# Designing a minibinder against a bacterial diguanylate cyclase/phosphodiesterase

The target is a PAS/PAC sensor-containing diguanylate cyclase/phosphodiesterase from Enterobacteriaceae.

Target sequence: MYHSKKTGKGRTTWYDEALSDARQYQLNIENGIRQGLENEEFDVWYQPIVNADTLVMEGVEALLRWPRRPQGALPPDAFIGIAESSGLIYALGQFVLERACSELQPLDDLLLSVNISPAQFRDPEFESRVVQVLGRCHFPARRLQLEVTESYVLENPERGEVGH

Starting binder: MIFELKVKTDRKLSKEEIKELIREQLKQFIGEEFTLINDGDDIDELKTFESDSYIADGVTAYYDEDGELVIRGEISKL

Predicted starting complex, target first:
């Protein structure tokens, strides 16, 4: 077990401080996500999916955003990885699905595309959680498109890919 | 609700063409006809559109560095 002092041999103390700082940053983001979900700091933005030739809108992609973070907004690239490694991605994914289905339910028959991390998709309870959300929101399953976001597997150059 | 549309066009659209595109995209997104109720003189000035049940406020349109038209706004229920 390693103990760090400010007056110790410089290299060992410096290495332990760097590890502690990185772990502290990750914990700060994790706690921020938990508080953000409780304090309504997250939001869902929508990006229309439009036929490039006709400009007819076929649906919208739901994009997770953290605009009301007290320390300043973070783009998804800055926190999704931490959410995946800490298991918070399940709560964030649930938030996106519930918010988007609720907001789009009263709108006409547009398709809703929601991005799913590989971790969410591998959850044995995933399908039942989706079915429960659809039921609560009265959102028809035919309007929902779930996309697993592994960058080498999913590519859509005509819509913004959510950086999950 | 915030929306953001990126459209690649074969030429730069006029101010009036952009306003019509915004109206049509809001109609397709919300399912209601929108009327422009506040307009600016320039393409990048904030615009407000209103329908029977919704307001689209702070609507902007601009060309990004790749030459794509970006339209962004916030839609709220009245």
């Amino acid at each position: 077990m390693y103990h760090s002092k400010k007056t110790g041999k410089g290299r060992t103390t410096w290495y332990d401080e760097a590890l502690s700082d990185a772990r502290q940053y990750q914990l700060n983001i994790e706690n921020g996500i938990r508080q953000g979900l409780e304090n309504e700091e997250f939001d869902v933005w929508y990006q229309p999916i439009v036929n490039a030739d006709t400009l007819v809108m076929e649906g919208v992609e739901a994009l997770l955003r953290w605009p009301r973070r007290p320390q300043g907004a973070l783009p998804p690239d800055a926190f999704i990885g931490i959410a995946e490694s800490s298991g918070l991605i399940y709560a964030l994914g649930q938030f996106v699905l519930e918010r988007a289905c609720s907001e789009l339910q009263p709108l006409d028959d547009l398709l809703l595309s929601v991005n799913i991390s590989p971790a969410q998709f591998r959850d044995p309870e995933f399908e039942s959680r989706v079915v429960q959300v659809l039921g609560r929101c009265h959102f028809p399953a035919r309007r929902l498109q779930l996309e697993v976001t592994e960058s080498y597997v999913l590519e859509n150059p005509e819509r913004g890919e959510v950086g999950h | 609700m915030i929306f953001e549309l990126k459209v690649k066009t074969d030429r730069k659209l006029s101010k009036e063409e952009i306003k019509e595109l915004i109206r049509e995209q809001l109609k397709q997104f919300i399912g209601e006809e929108f009327t422009l109720i506040n307009d600016g003189d320039d393409i990048d000035e904030l615009k407000t559109f209103e329908s029977d049940s919704y307001i689209a406020d702070g609507v902007t349109a601009y060309y990004d560095e790749d030459g794509e038209l970006v339209i962004r706004g916030e839609i709220s229920k009245l």

All structures here are computed, and each outcome comes from comparing predictions rather than from measurement.

## The first strand and the interface rim

The first design, with I to M at position 2 and E to Q at position 4, is predicted to be a poorer binder than the start. Originally, binder I2 lies against target W45, and both positions form backbone hydrogen bonds with target Y46. The variant cannot be placed reliably, so the cause is unclear, and the start remains the incumbent.

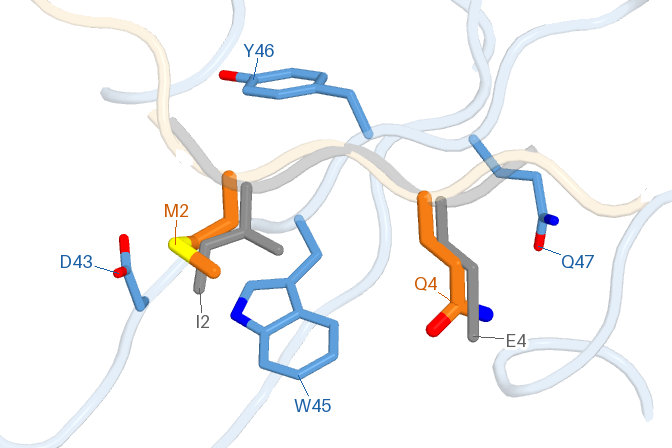
I to M at position 2 and E to Q at position 4, with old side chains gray, new ones orange, and target D43, W45, Y46 and Q47 blue. In every panel, a dashed line is a polar contact in that particular model; the description keeps to bonds found in a majority of the models.

Modeled next are L to Y at position 5, E to D at 33 and E to K at 74, which together appear to enhance binding. Only position 5 holds contact with the target, meeting its P48 and V50 before and after. An aromatic ring may suit the proline, though that change is not isolated. All three carry forward.

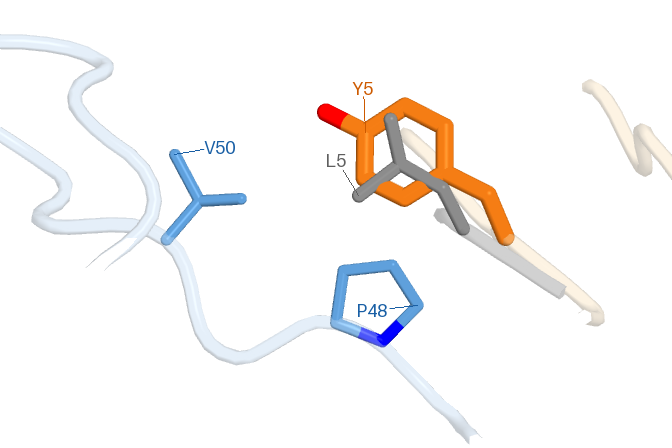
L to Y at position 5, beside target P48 and V50.

Following Y to W at position 54, predicted binding improves. Binder Y54 only grazes target P106 and L107, whereas W54 rests against L107, plausibly because its larger ring reaches the hydrophobic side chain. The change is kept.

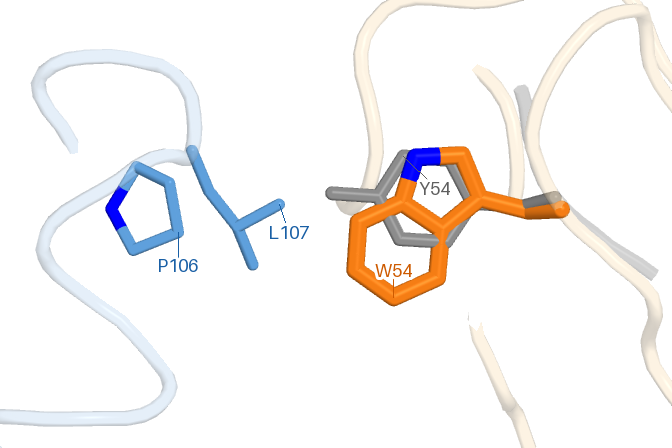
Y to W at position 54, beside target P106 and L107.

The design with F to T at position 3 is predicted to be a weaker binder and is dropped. Either residue merely brushes target Y46, but binder F29 loses its contact with that tyrosine. Binder F3 may therefore help position its neighbors.

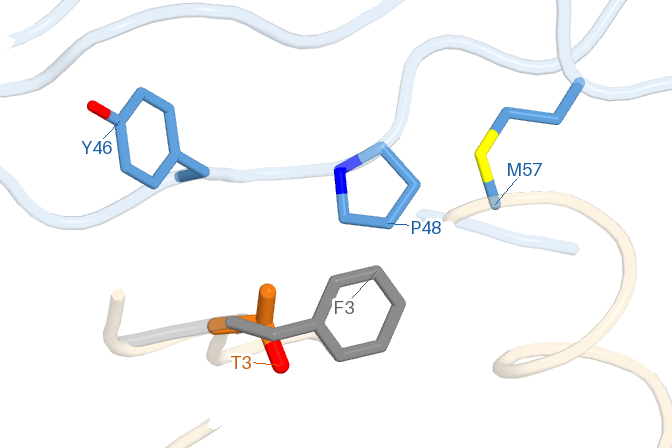
F to T at position 3, with target Y46, P48 and M57.

Modeling K to M at position 27 suggests impaired binding, so the incumbent stands. This helix position has no lasting target contact with either side chain, leaving the loss unexplained.

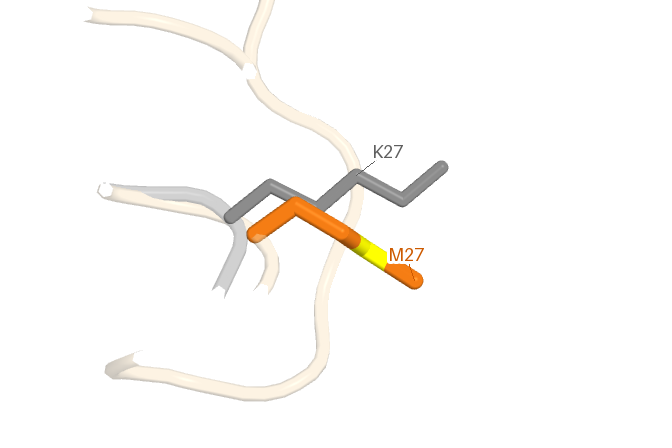
K to M at position 27, with no target residue nearby.

## The strand along target W45 to P48

Following E to Q at position 4, K to L at 6 and I to M at 30, predicted binding falls sharply. In the incumbent, E4 meets target W45 and Y46, K6 skims target Q47, and I30 sits against target L107. The variant has no dependable placement from which to assign blame, and it is discarded.

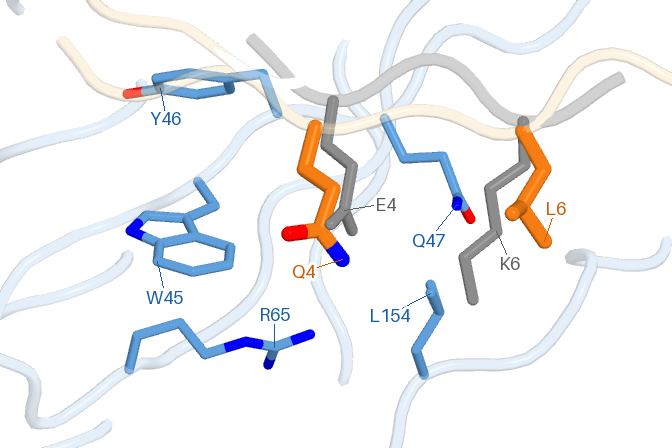
E to Q at position 4 and K to L at 6, laid onto the earlier pose, with target W45, Y46, Q47 and R65.

The design with Y to R at position 5 and K to W at 6 is predicted to be a far weaker binder, and neither change stays. Its placement is again uncertain. Charged arginine may suit target P48 and V50 poorly, or tryptophan may be too bulky where lysine only grazes target Q47.

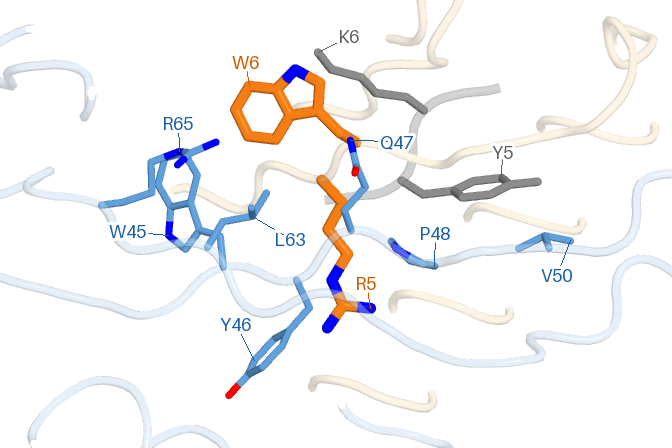
Y to R at position 5 and K to W at 6, with target Q47, P48 and V50.

Modeled together, I to T at position 2 and K to I at 6 appear to enhance binding, and both are kept. Binder T2, branched like isoleucine and well suited to a strand, preserves the contact with target W45 and the backbone bond to Y46. Position 6 still just brushes target Q47, so these contacts do not explain the gain.

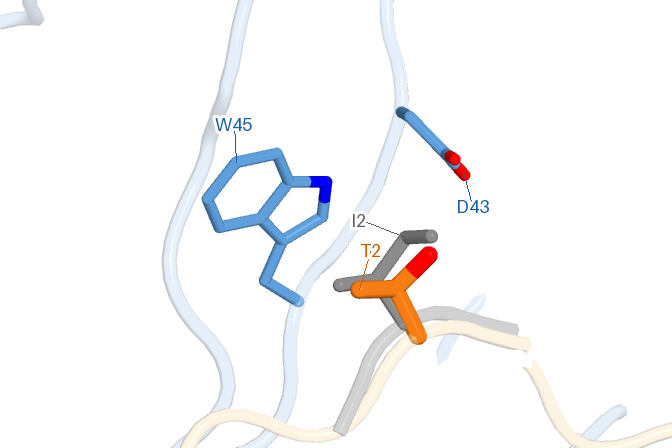
I to T at position 2, beside target D43 and W45.

Following E to Q at position 4 and Y to W at 5, predicted binding drops steeply. The incumbent's E4 now has a hydrogen bond to target Q47 and a salt bridge with target R65. Neutral Q4 loses both while retaining target W45 and Y46. Binder W5 keeps target P48 but loses V50, and binder I6 gains contact with target E158. Lost charge is a plausible but unisolated cause, and the incumbent stays.

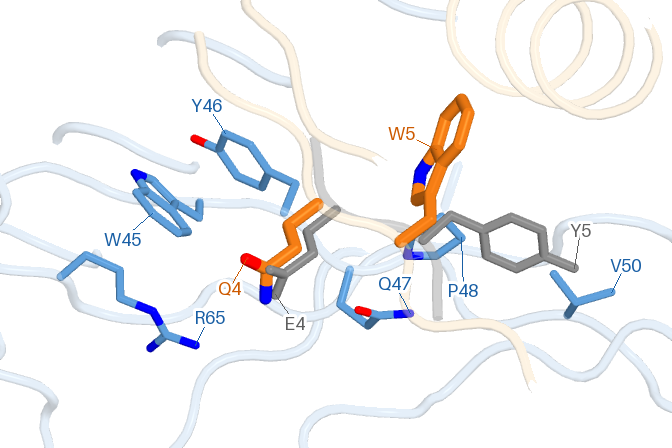
E to Q at position 4 and Y to W at 5, with target Q47, P48, V50 and R65.

## The scaffold behind the interface

The design with V to K at position 7, T to E at 35 and G to E at 58 is predicted to be a better binder and becomes the incumbent. None of these positions steadily touches the target, yet binder F3 now settles against target M57, suggesting an indirect adjustment.

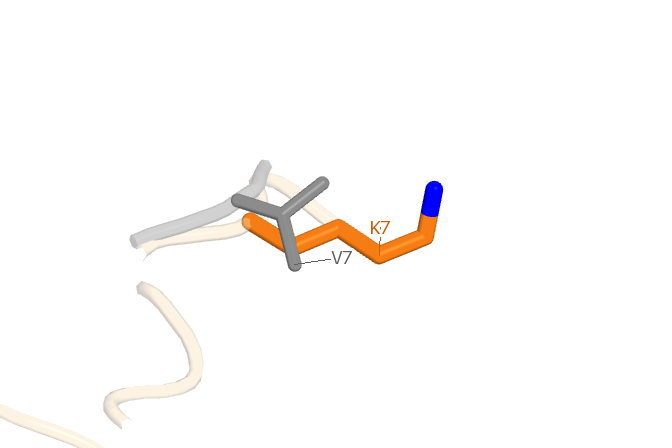
V to K at position 7, with no target residue nearby.

Modeling D to N at position 66 with G to A at 73 suggests enhanced binding, and both carry forward. Neither position holds a target contact before or after. Replacing flexible glycine might steady its strand, but the contacts offer no explanation.

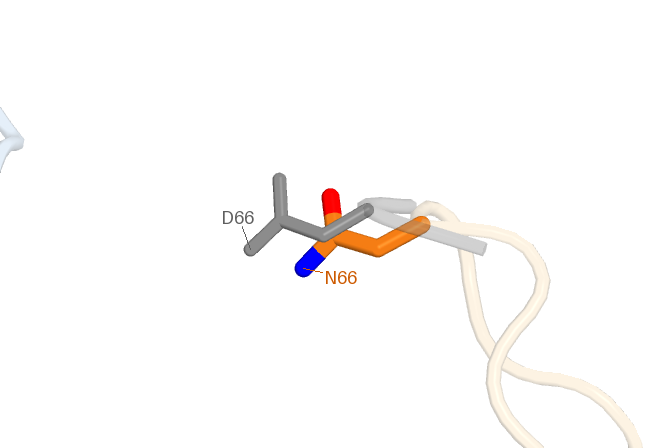
D to N at position 66, with no target residue close enough to draw.

## The helix, the sheet and their surroundings

Following Y to W at position 5, Q to L at 25 and R to H at 72, predicted binding weakens, and the design is dropped. Position 5 keeps target P48, and position 72 keeps target W45. Position 25 loses a glancing contact with target P48 while still skimming M57. Such small differences identify no culprit.

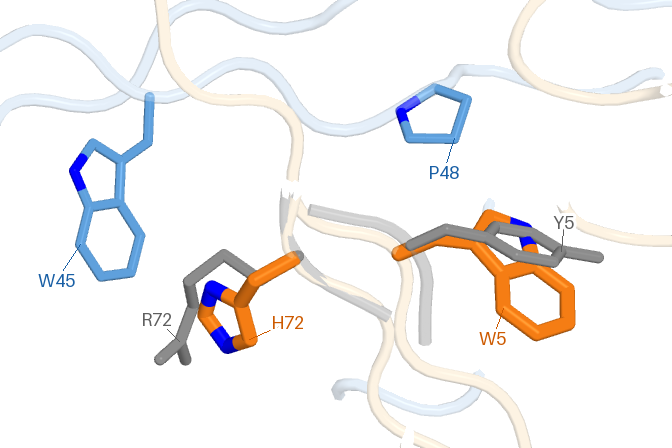
Y to W at position 5 and R to H at 72, with target W45 and P48.

The design with F to M at position 3 and F to G at 29 is predicted to be a much poorer binder. Binder F29 nestles among target Y46, M57, V60, L107 and L110, whereas glycine scarcely reaches M57. Position 3 trades target P48 for V60, and binder Q28 loses its hydrogen bond to the target M57 backbone. Uncovering this hydrophobic patch probably costs most, although the changes are not separated. Both are rejected.

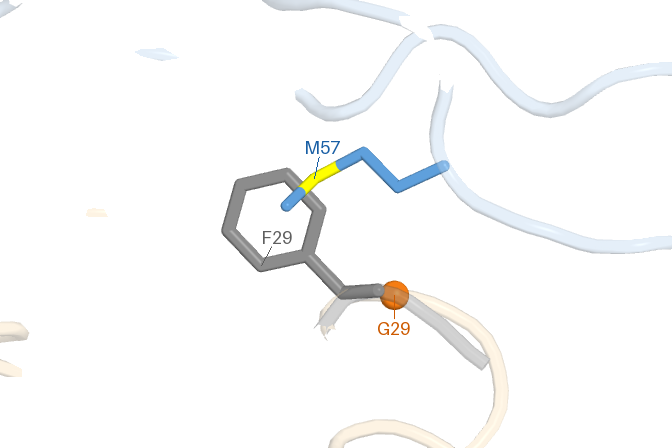
F to G at position 29 beside target M57, with the old binder laid onto the new pose.

Modeled alone, E to L at position 68 appears to leave binding about the same. Neither side chain engages the target, and the change is not kept.

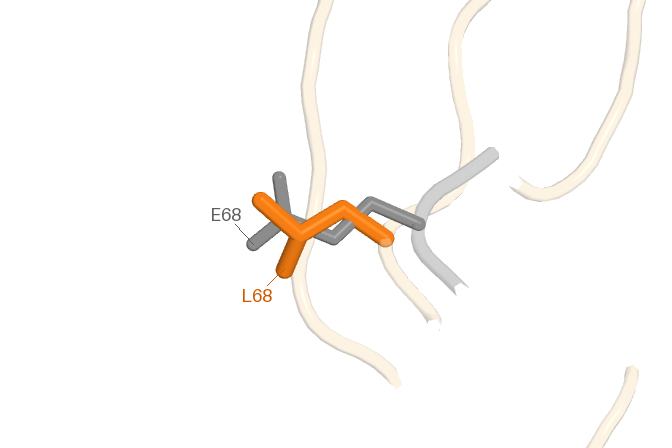
E to L at position 68, with no target residue nearby.

Following K to S at position 47, predicted binding is essentially unchanged. This position also lacks stable target contact either way, and the incumbent stands.

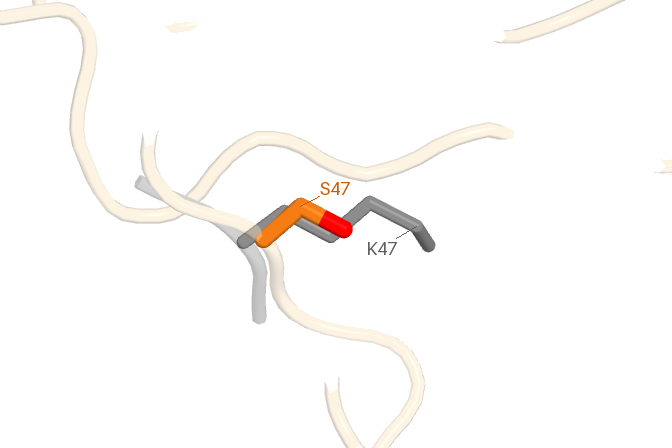
K to S at position 47, with no target residue in range.

The design with Q to V at position 25, Q to I at 28 and I to V at 30 is predicted to be a far weaker binder and is discarded. Binder I28 still meets target M57, but its nonpolar side chain cannot replace glutamine's hydrogen bond to that backbone. Position 25 loses its faint contacts, while V30 retains target L107. Binder F3 also loses target M57, and binder F29 loses target L110, suggesting that the changes together shift the helix.

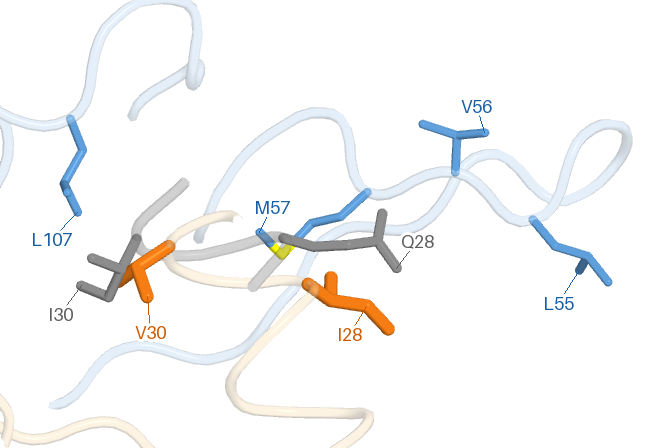
Q to I at position 28 and I to V at 30, with target L55, V56, M57 and L107.

Modeling T to I at position 60 with E to L at 68 suggests little effect on binding. Neither position makes steady target contact, so the added hydrophobic surface presumably finds no partner. Neither change is kept.

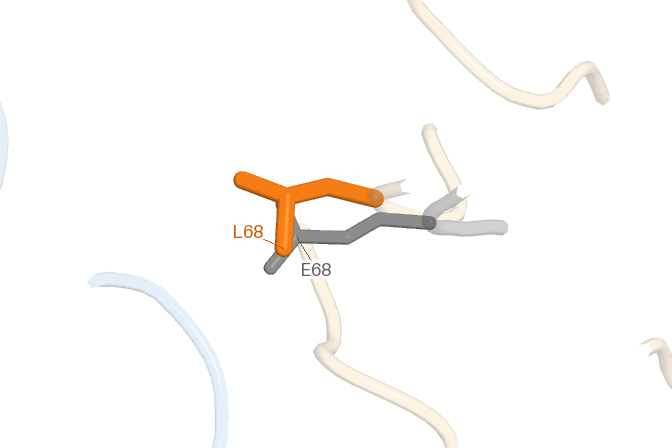
E to L at position 68, with no target residue close enough to draw.

## What the target wants

The best design overall is the incumbent formed by D to N at position 66 and G to A at 73. It also carries T2, Y5, I6, K7, D33, E35, W54, E58 and K74. It is predicted to bind far better than the start, with a confidently modeled interface.

Final binder: MTFEYIKKTDRKLSKEEIKELIREQLKQFIGEDFELINDGDDIDELKTFESDSWIADEVTAYYDENGELVIRAKISKL

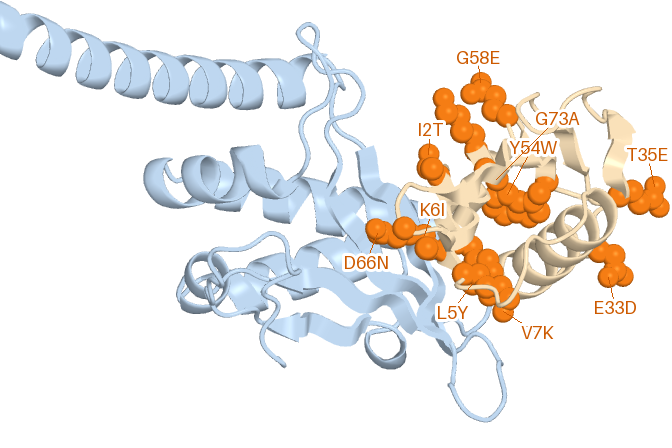
The final complex, with the target pale blue, the binder pale orange and side chains that differ from the start as orange spheres.

The predictions favor a binder strand whose positions 2 and 4 pair with the backbone of target Y46. Threonine serves at position 2, and glutamate at 4 adds a hydrogen bond to target Q47. Both join binder R72 against target W45, while binder M1 meets target Y46 and E103. The binder's aromatic F3 and Y5 cover target P48, with F3 also reaching target M57.

They also favor hydrophobic cover around target L107, supplied by phenylalanine at binder position 29, isoleucine at 30 and tryptophan at 54. Beside these, glutamine at 28 provides a hydrogen bond to the target M57 backbone.

The predictions argue against small side chains at binder positions 3 and 29, glutamine at 4, arginine or tryptophan at 5, and nonpolar replacements at 25, 27 and 28. Of these, only the changes at 3 and 27 are tested alone, so the other warnings are less certain. Positions away from the target can also alter predicted binding, even when their own contacts do not show why.